The site on this Streptomyces VOC family protein poses a mixed chemical problem: acidic and basic side chains lie among hydrophobic ones on its strands, bordered by loops carrying glycines and aspartates. A binder has to cover the nonpolar surface while finding partners for the charges it shields from water.

Target sequence: MSALDFYAHVATRGDALGAGLGADPDAWEAVLGAQCLDVPGGGLLRRDYGLVEINFSVGQPGRQGRMACFGFGVKIQPLLYVPSADMVPPALTQKHGDFATRVRFGELQAAILALGHTIELDTDNTSRDTDCYRVSDSAARIHVITDPDPYGSGAPDPDGHQVGDVWSIDL

Starting design, a 65-residue minibinder with three helices: SRYLLIKKILYELAIEYSENHGHDASRDDFWKKFKEALKDNPDLPKREFKDIFKDAYELYKMLQE

Here is the predicted structure of the unmutated complex.
């Protein structure tokens, strides 16, 4: 199974190795491992595995002491700049092989269409530097770069991200 | 890794900013704050900062819920 198969699975099924929305920290650790960065604050916990970032709510009414995932993201954009060994949890490399430094939206779209899903622009969530797409029968959103230098402070970088690169897949 | 350390610092700044400001900041206002913080921390700025900023702004917006 390829890395592209992983991205298309997340985009259509909303889970990473079986962990998804509503899963607690132990369920996520069981699939991604214990090597992560936890940042608590403001009634939530962000758990960061590099490629996968997970948000847990803390202290929700009726859930005494329980934390549950209310969103997670597959952050593809940094793979161009950061070695995959530092970004991709071993469990994903073992199942999906090498993760390419770049994912073009056309490639991801083709894989999602091959799984029987459709994709449409989500104009309510488009930003000045990315377009947002929703996937049919999925809570996932795909963010695609429309401006690779949104702050205008750097020189052109022909080896950097380009228009049409996938930034992230978010649930 | 160095990337994850930078992310931790920027996530902590987003939390601090949310706690000290009761108002929705625009993306541009938030960018100005983080750019100023980086001027005081010369070991932080990298070409990858722009991608980490977007993650930190997302966290700030989540904290406003």
């Amino acid at each position: 199974m390829s890395a592209l198969d992983f991205y298309a699975h997340v985009a259509t099924r909303g889970d990473a190795l079986g962990a998804g929305l509503g899963a607690d920290p132990d369920a996520w650790e069981a699939v991604l491992g214990a090597q992560c960065l936890d940042v608590p604050g403001g009634g939530l916990l962000r758990r960061d595995y590099g490629l996968v970032e997970i948000n847990f709510s803390v202290g929700q009414p009726g859930r005494q002491g329980r934390m549950a995932c209310f969103g997670f993201g597959v952050k593809i954009q940094p793979l161009l700049y950061v070695p995959s060994a530092d970004m991709v949890p071993p469990a994903l490399t073992q199942k999906h092989g090498d993760f390419a430094t770049r994912v073009r939206f056309g490639e991801l779209q083709a894989a999602i269409l091959a799984l029987g899903h459709t994709i449409e622009l989500d104009t309510d969530n488009t930003s000045r530097d990315t377009d947002c797409y929703r996937v049919s029968d999925s809570a996932a959103r795909i963010h695609v770069i429309t401006d690779p230098d949104p702050y205008g402070s750097g020189a052109p970088d022909p080896d950097g991200h380009q228009v049409g690169d996938v930034w992230s897949i978010d649930l | 890794s160095r990337y994850l350390l930078i992310k931790k610092i920027l996530y902590e700044l987003a939390i601090e900013y949310s706690e000290n400001h009761g108002h929705d900041a625009s993306r541009d206002d938030f960018w100005k704050k983080f750019k100023e913080a980086l001027k005081d921390n010369p070991d932080l700025p990298k070409r990858e900062f722009k991608d980490i900023f977007k993650d930190a702004y997302e966290l700030y917006k989540m904290l406003q819920e």

All structures and effects described here come from computation, and none from experiment. Each step modifies the baseline, the best design so far. Target residues are always identified as such; the others belong to the binder.

## Step 1: K7E/E58A

K7E/E58A is predicted to be severely damaging, and the variant has no reliable pose. K7 forms salt bridges with target D48 and E53, so a glutamate there probably meets repulsion. E58A also removes a bridge to target K75, and the two effects cannot be separated.

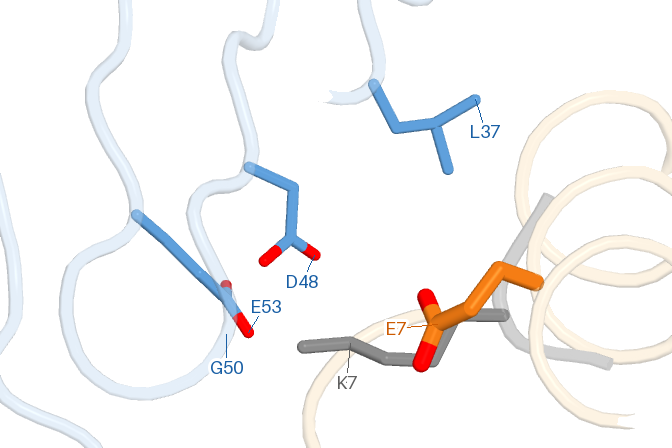
K7E laid onto the baseline pose near target D48 and E53, with the old side chain gray, the new one orange and target residues blue. In every panel, a dashed line is a polar contact in that particular model; only those that persist from model to model count as bonds in the text.

## Step 2: K54R

K54R ranks far better and becomes the baseline. This helix 3 residue keeps its salt bridge to target D129 and its packing against target W167, while D51 gains a hydrogen bond to target H161. The flat guanidinium group may suit a carboxylate and an aromatic ring better than lysine's amine does.

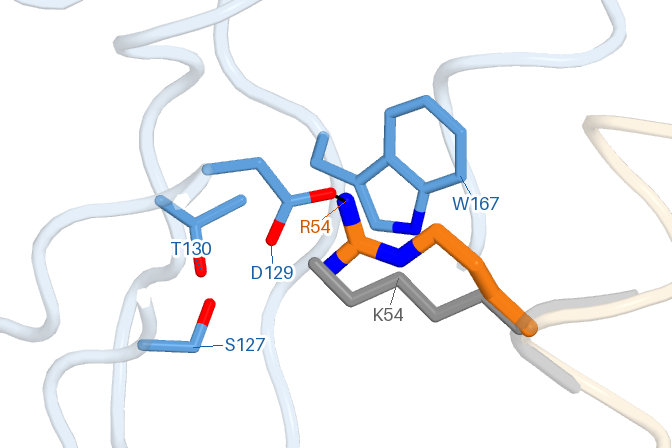
K54R beside target D129 and W167.

## Step 3: R47K

The predicted effect of R47K is neutral, and the baseline stands. Either side chain lies against target Y81 and pairs with target D157, suggesting that a positive charge on a long stem is enough.

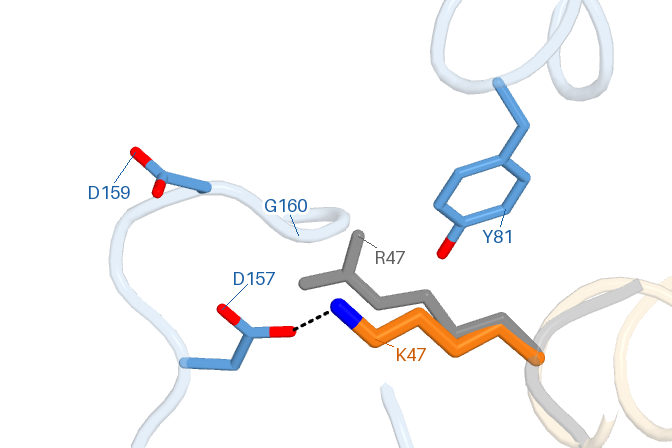
R47K with target Y81 and D157.

## Step 4: W31K/R47K

W31K/R47K ranks worse. In helix 2, W31 rests on target Y151, which K31 only grazes. Three salt bridges disappear: position 47 to target D157, R27 to target D129, and D28 to target R128. Since R47K alone is neutral, losing the indole is the likelier cause.

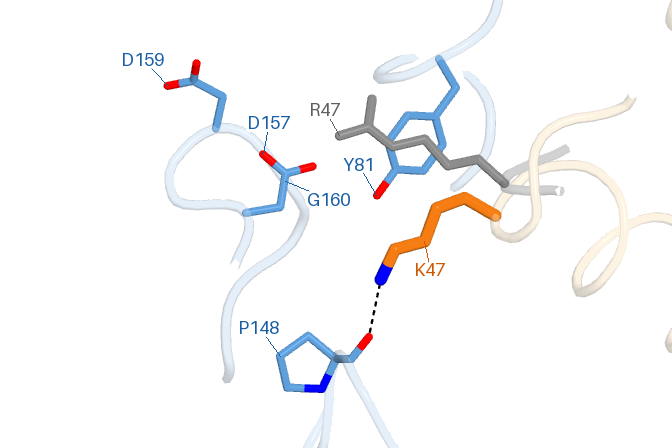
R47K in the double variant, near target Y81 and D157.

## Step 5: R47K/L63F

R47K/L63F is predicted to be strongly deleterious. K47 preserves the arginine's contacts, and F63, in the C-terminal loop, adds target G41 to the leucine's contacts with target G42 and L44. Elsewhere, D51 loses its hydrogen bond to target H161 and its packing with target W167. The local contacts do not explain so large a drop.

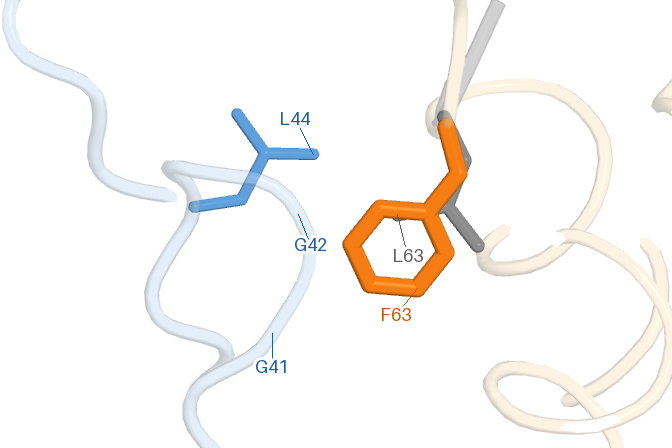
L63F against target G41, G42 and L44.

## Step 6: R27K/L59A

With R27K/L59A the design ranks far worse and cannot be placed with confidence. R27 bridges to target D129 and hydrogen-bonds to target Y151, while L59 covers target L44 and R46. Lysine offers fewer hydrogen-bond donors and alanine less surface, so either could be responsible.

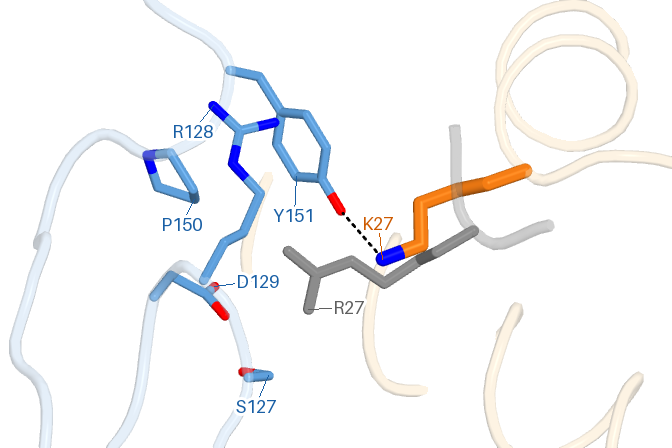
R27K near target R128, D129 and Y151.

## Step 7: F53Y/E58M

The predicted effect of F53Y/E58M is strongly negative, with no dependable pose. F53 lies against target Y151, where an added hydroxyl may fit poorly. Methionine removes a charge close to target E53 and D170, but also gives up salt bridges to target R46 and K75. Neither substitution is isolated.

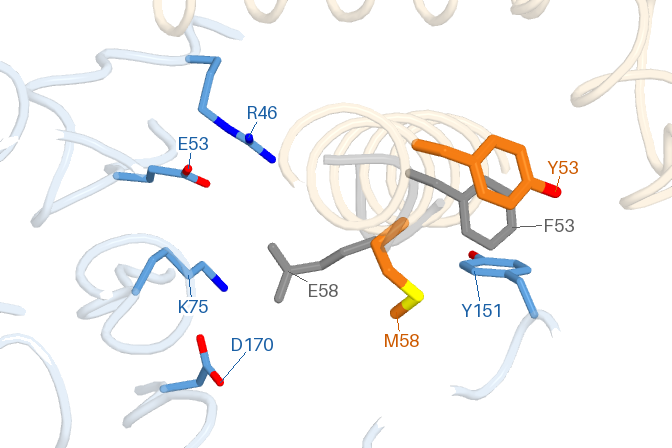
F53Y/E58M with target R46, E53, K75, Y151 and D170.

## Step 8: D55S/L63F

D55S/L63F is predicted to be advantageous, and both substitutions carry forward. D55 holds a negative charge near target E53; serine hydrogen-bonds to that residue instead and keeps the backbone hydrogen bond to target R46. F63 again reaches target G41. Helix 1 trades some contacts, with L4 gaining target D48 and Y11 losing its bond to target E53. Given step 5, relief of repulsion at position 55 is the more plausible source of the gain, though it is not tested alone.

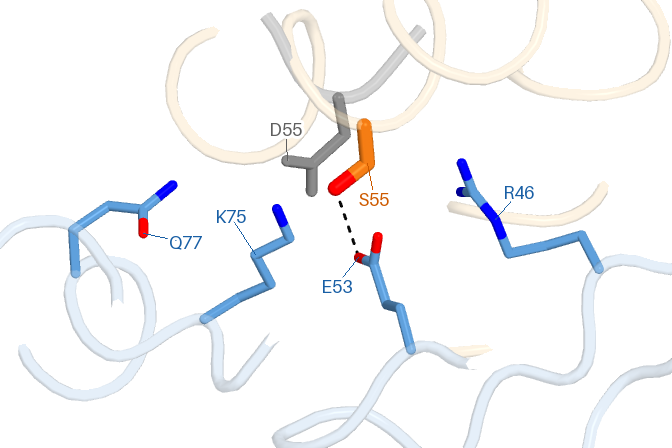
D55S beside target R46 and E53.

## Step 9: Y11L/D28V/E58K

Y11L/D28V/E58K ranks far worse, and its placement is uncertain. Y11 lies across target L37 and V39 and hydrogen-bonds to target R46 and D48, while D28 pairs with target R128 and bonds to target Y151. Aliphatic replacements cannot make those polar contacts, and K58 may repel target K75. Any of the three could contribute.

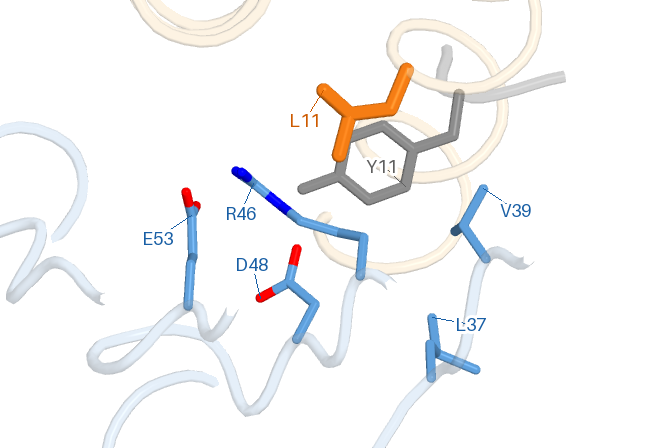
Y11L among target L37, V39, R46 and D48.

## Step 10: Y3F/E58S/L59Y

Y3F/E58S/L59Y has a positive predicted effect and becomes the baseline. F3 keeps the tyrosine's packing with target G50, P78, V82 and M87. S58 gives up the bridge to target K75, but removes the charge near target E53 and D170 and hydrogen-bonds to target R46. Where L59 touches only target R46, Y59 also covers target V39 and L44 and bonds to the backbone of target V39 and G41. The gain belongs to the set.

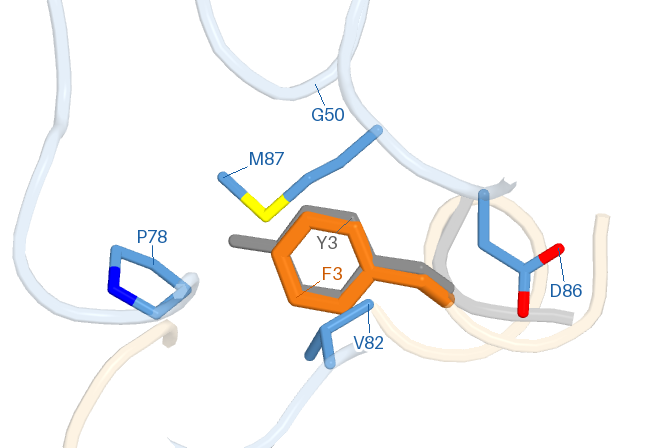
Y3F with target G50, P78, V82 and M87.

## Step 11: D51A/Y59T/M62F

D51A/Y59T/M62F is predicted to be highly damaging. A51 loses the hydrogen bonds to target Q77 and H161. T59 bonds to target R46 but lacks the tyrosine's packing and backbone bonds. F62 touches more of the target than methionine does, so extra contact in one place does not guarantee a better design.

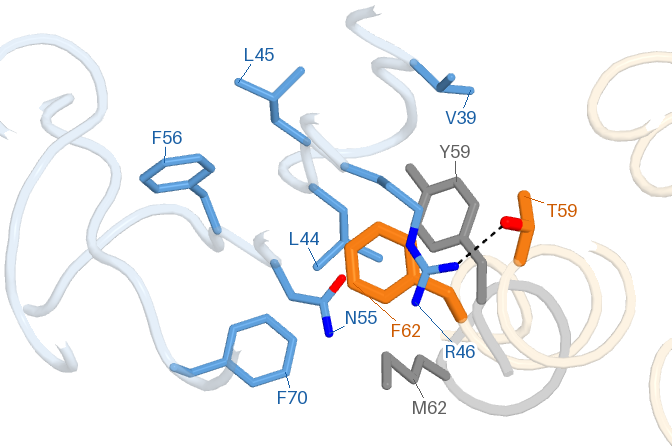
Y59T and M62F near target V39, L44, R46, N55 and F70.

## Step 12: R47K/M62F

R47K/M62F is predicted to be tolerated, ranking about level with the baseline, which is kept. K47 retains target Y81 and D157. F62 covers target L44 and F70 as methionine does, but loses target N55.

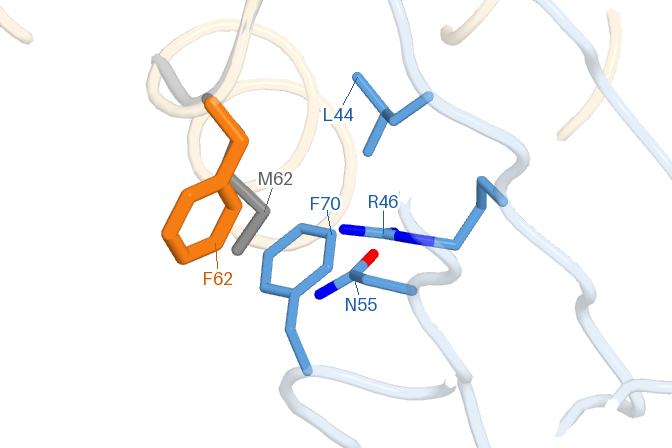
M62F beside target L44, N55 and F70.

## Step 13: H21Y/W31K

The predicted effect of H21Y/W31K is negative. Neither residue at position 21 makes a lasting target contact. K31 still packs against target Y151, but D28 loses its bond to that ring and K50 its bridge to target D149. As in step 4, tryptophan may support the polar contacts around it.

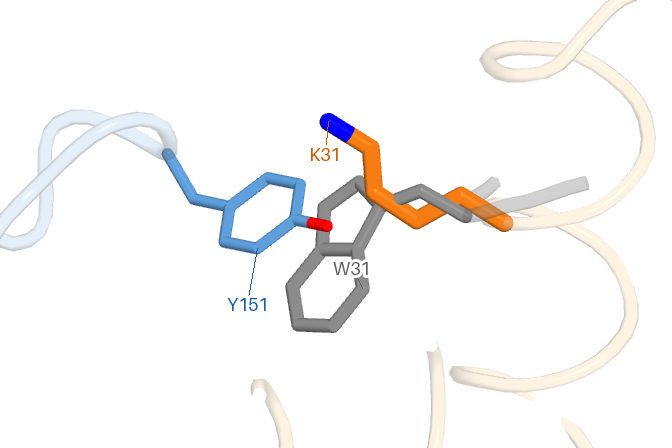
W31K next to target Y151.

## Step 14: R47K

On the current baseline, R47K again ranks about the same and is not adopted. The packing with target Y81 and the salt bridge to target D157 both survive.

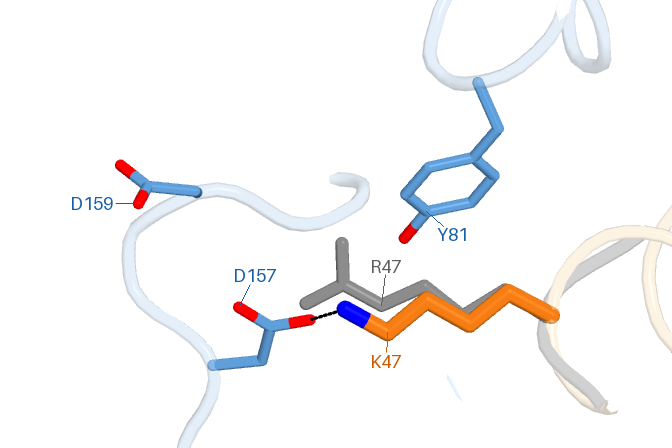
R47K near target Y81, D157 and D159.

## Step 15: Y59T

Y59T alone ranks far worse. Threonine hydrogen-bonds to target R46, but loses the bonds to the backbone of target V39 and G41 and the packing over target V39, L44 and R46. S55 also loses its backbone bond to target R46, and F63 its contact with target G42. A hydroxyl apparently needs the ring's reach and bulk to be useful here.

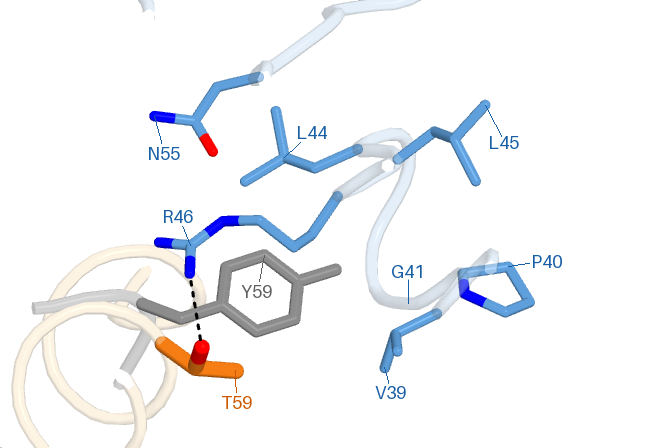
Y59T with target V39, G41, L44 and R46.

## Step 16: W31K/Y59T

W31K/Y59T is predicted to be strongly deleterious, and no trustworthy pose emerges. It removes one aromatic ring from target Y151 and another from target V39 and L44, probably weakening two separate patches at once.

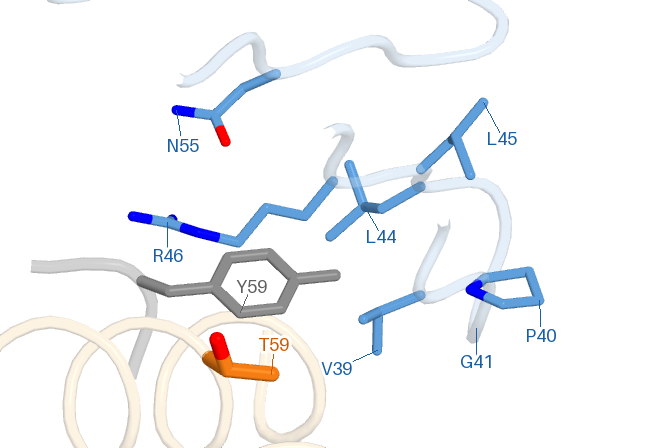
Y59T in the double variant, near target V39, G41 and L44.

## Step 17: M62F

By itself, M62F ranks far worse. Methionine contacts target L44, N55 and F70, whereas phenylalanine keeps only target L44. The pose shifts, bringing K7 near the like charge of target R46 and breaking the bond from S1 to target D86. The rigid ring may be harder to seat consistently, but the contacts do not explain why it is tolerated alongside R47K.

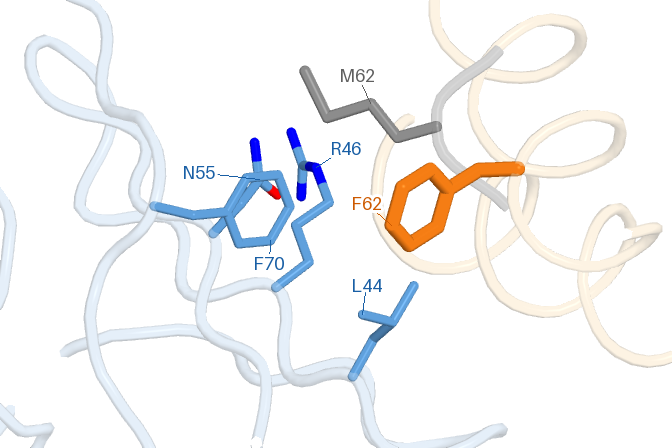
M62F with target L44, R46, N55 and F70.

## The resulting design

The best design comes from step 10 and carries Y3F/K54R/D55S/E58S/L59Y/L63F. It ranks far better than the start, and its interface is predicted with confidence.

Final sequence: SRFLLIKKILYELAIEYSENHGHDASRDDFWKKFKEALKDNPDLPKREFKDIFRSAYSYYKMFQE

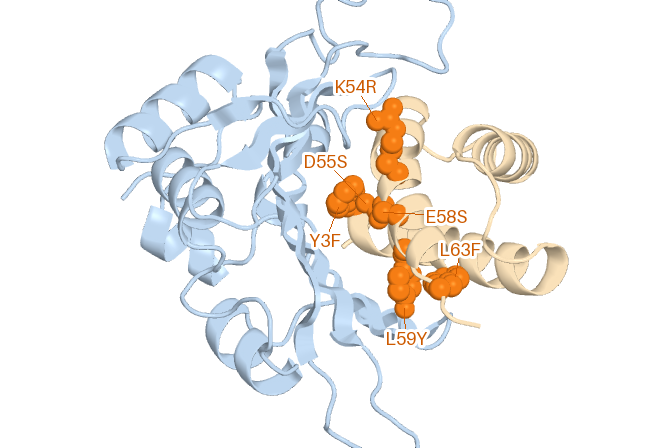
The final complex, with the target pale blue, the binder pale orange and the side chains that differ from the start as orange spheres.

## What the predictions favor

The predictions favor aromatic anchors spread across the three helices. The clearest is Y59, which combines packing with hydrogen bonds to the target's backbone. W31 on target Y151 and Y11 beside target R46 and D48 also appear important, though they are changed only in combinations. Position 3 makes the same contacts as phenylalanine or tyrosine, and the value of F63 remains unresolved.

Positive side chains face the target's acids: K7 meets target D48 and E53, R27 and R54 meet target D129, and K50 meets target D149. Arginine is strongly preferred over lysine at 54, while either serves at 47. At 55 and 58, near target E53, the better-ranked designs carry small, neutral hydrogen-bonding residues in place of carboxylates.

The predictions argue against shortening Y59, replacing W31 with lysine and, less directly, reversing the charge of K7. At 62, flexible methionine is a safer choice than phenylalanine.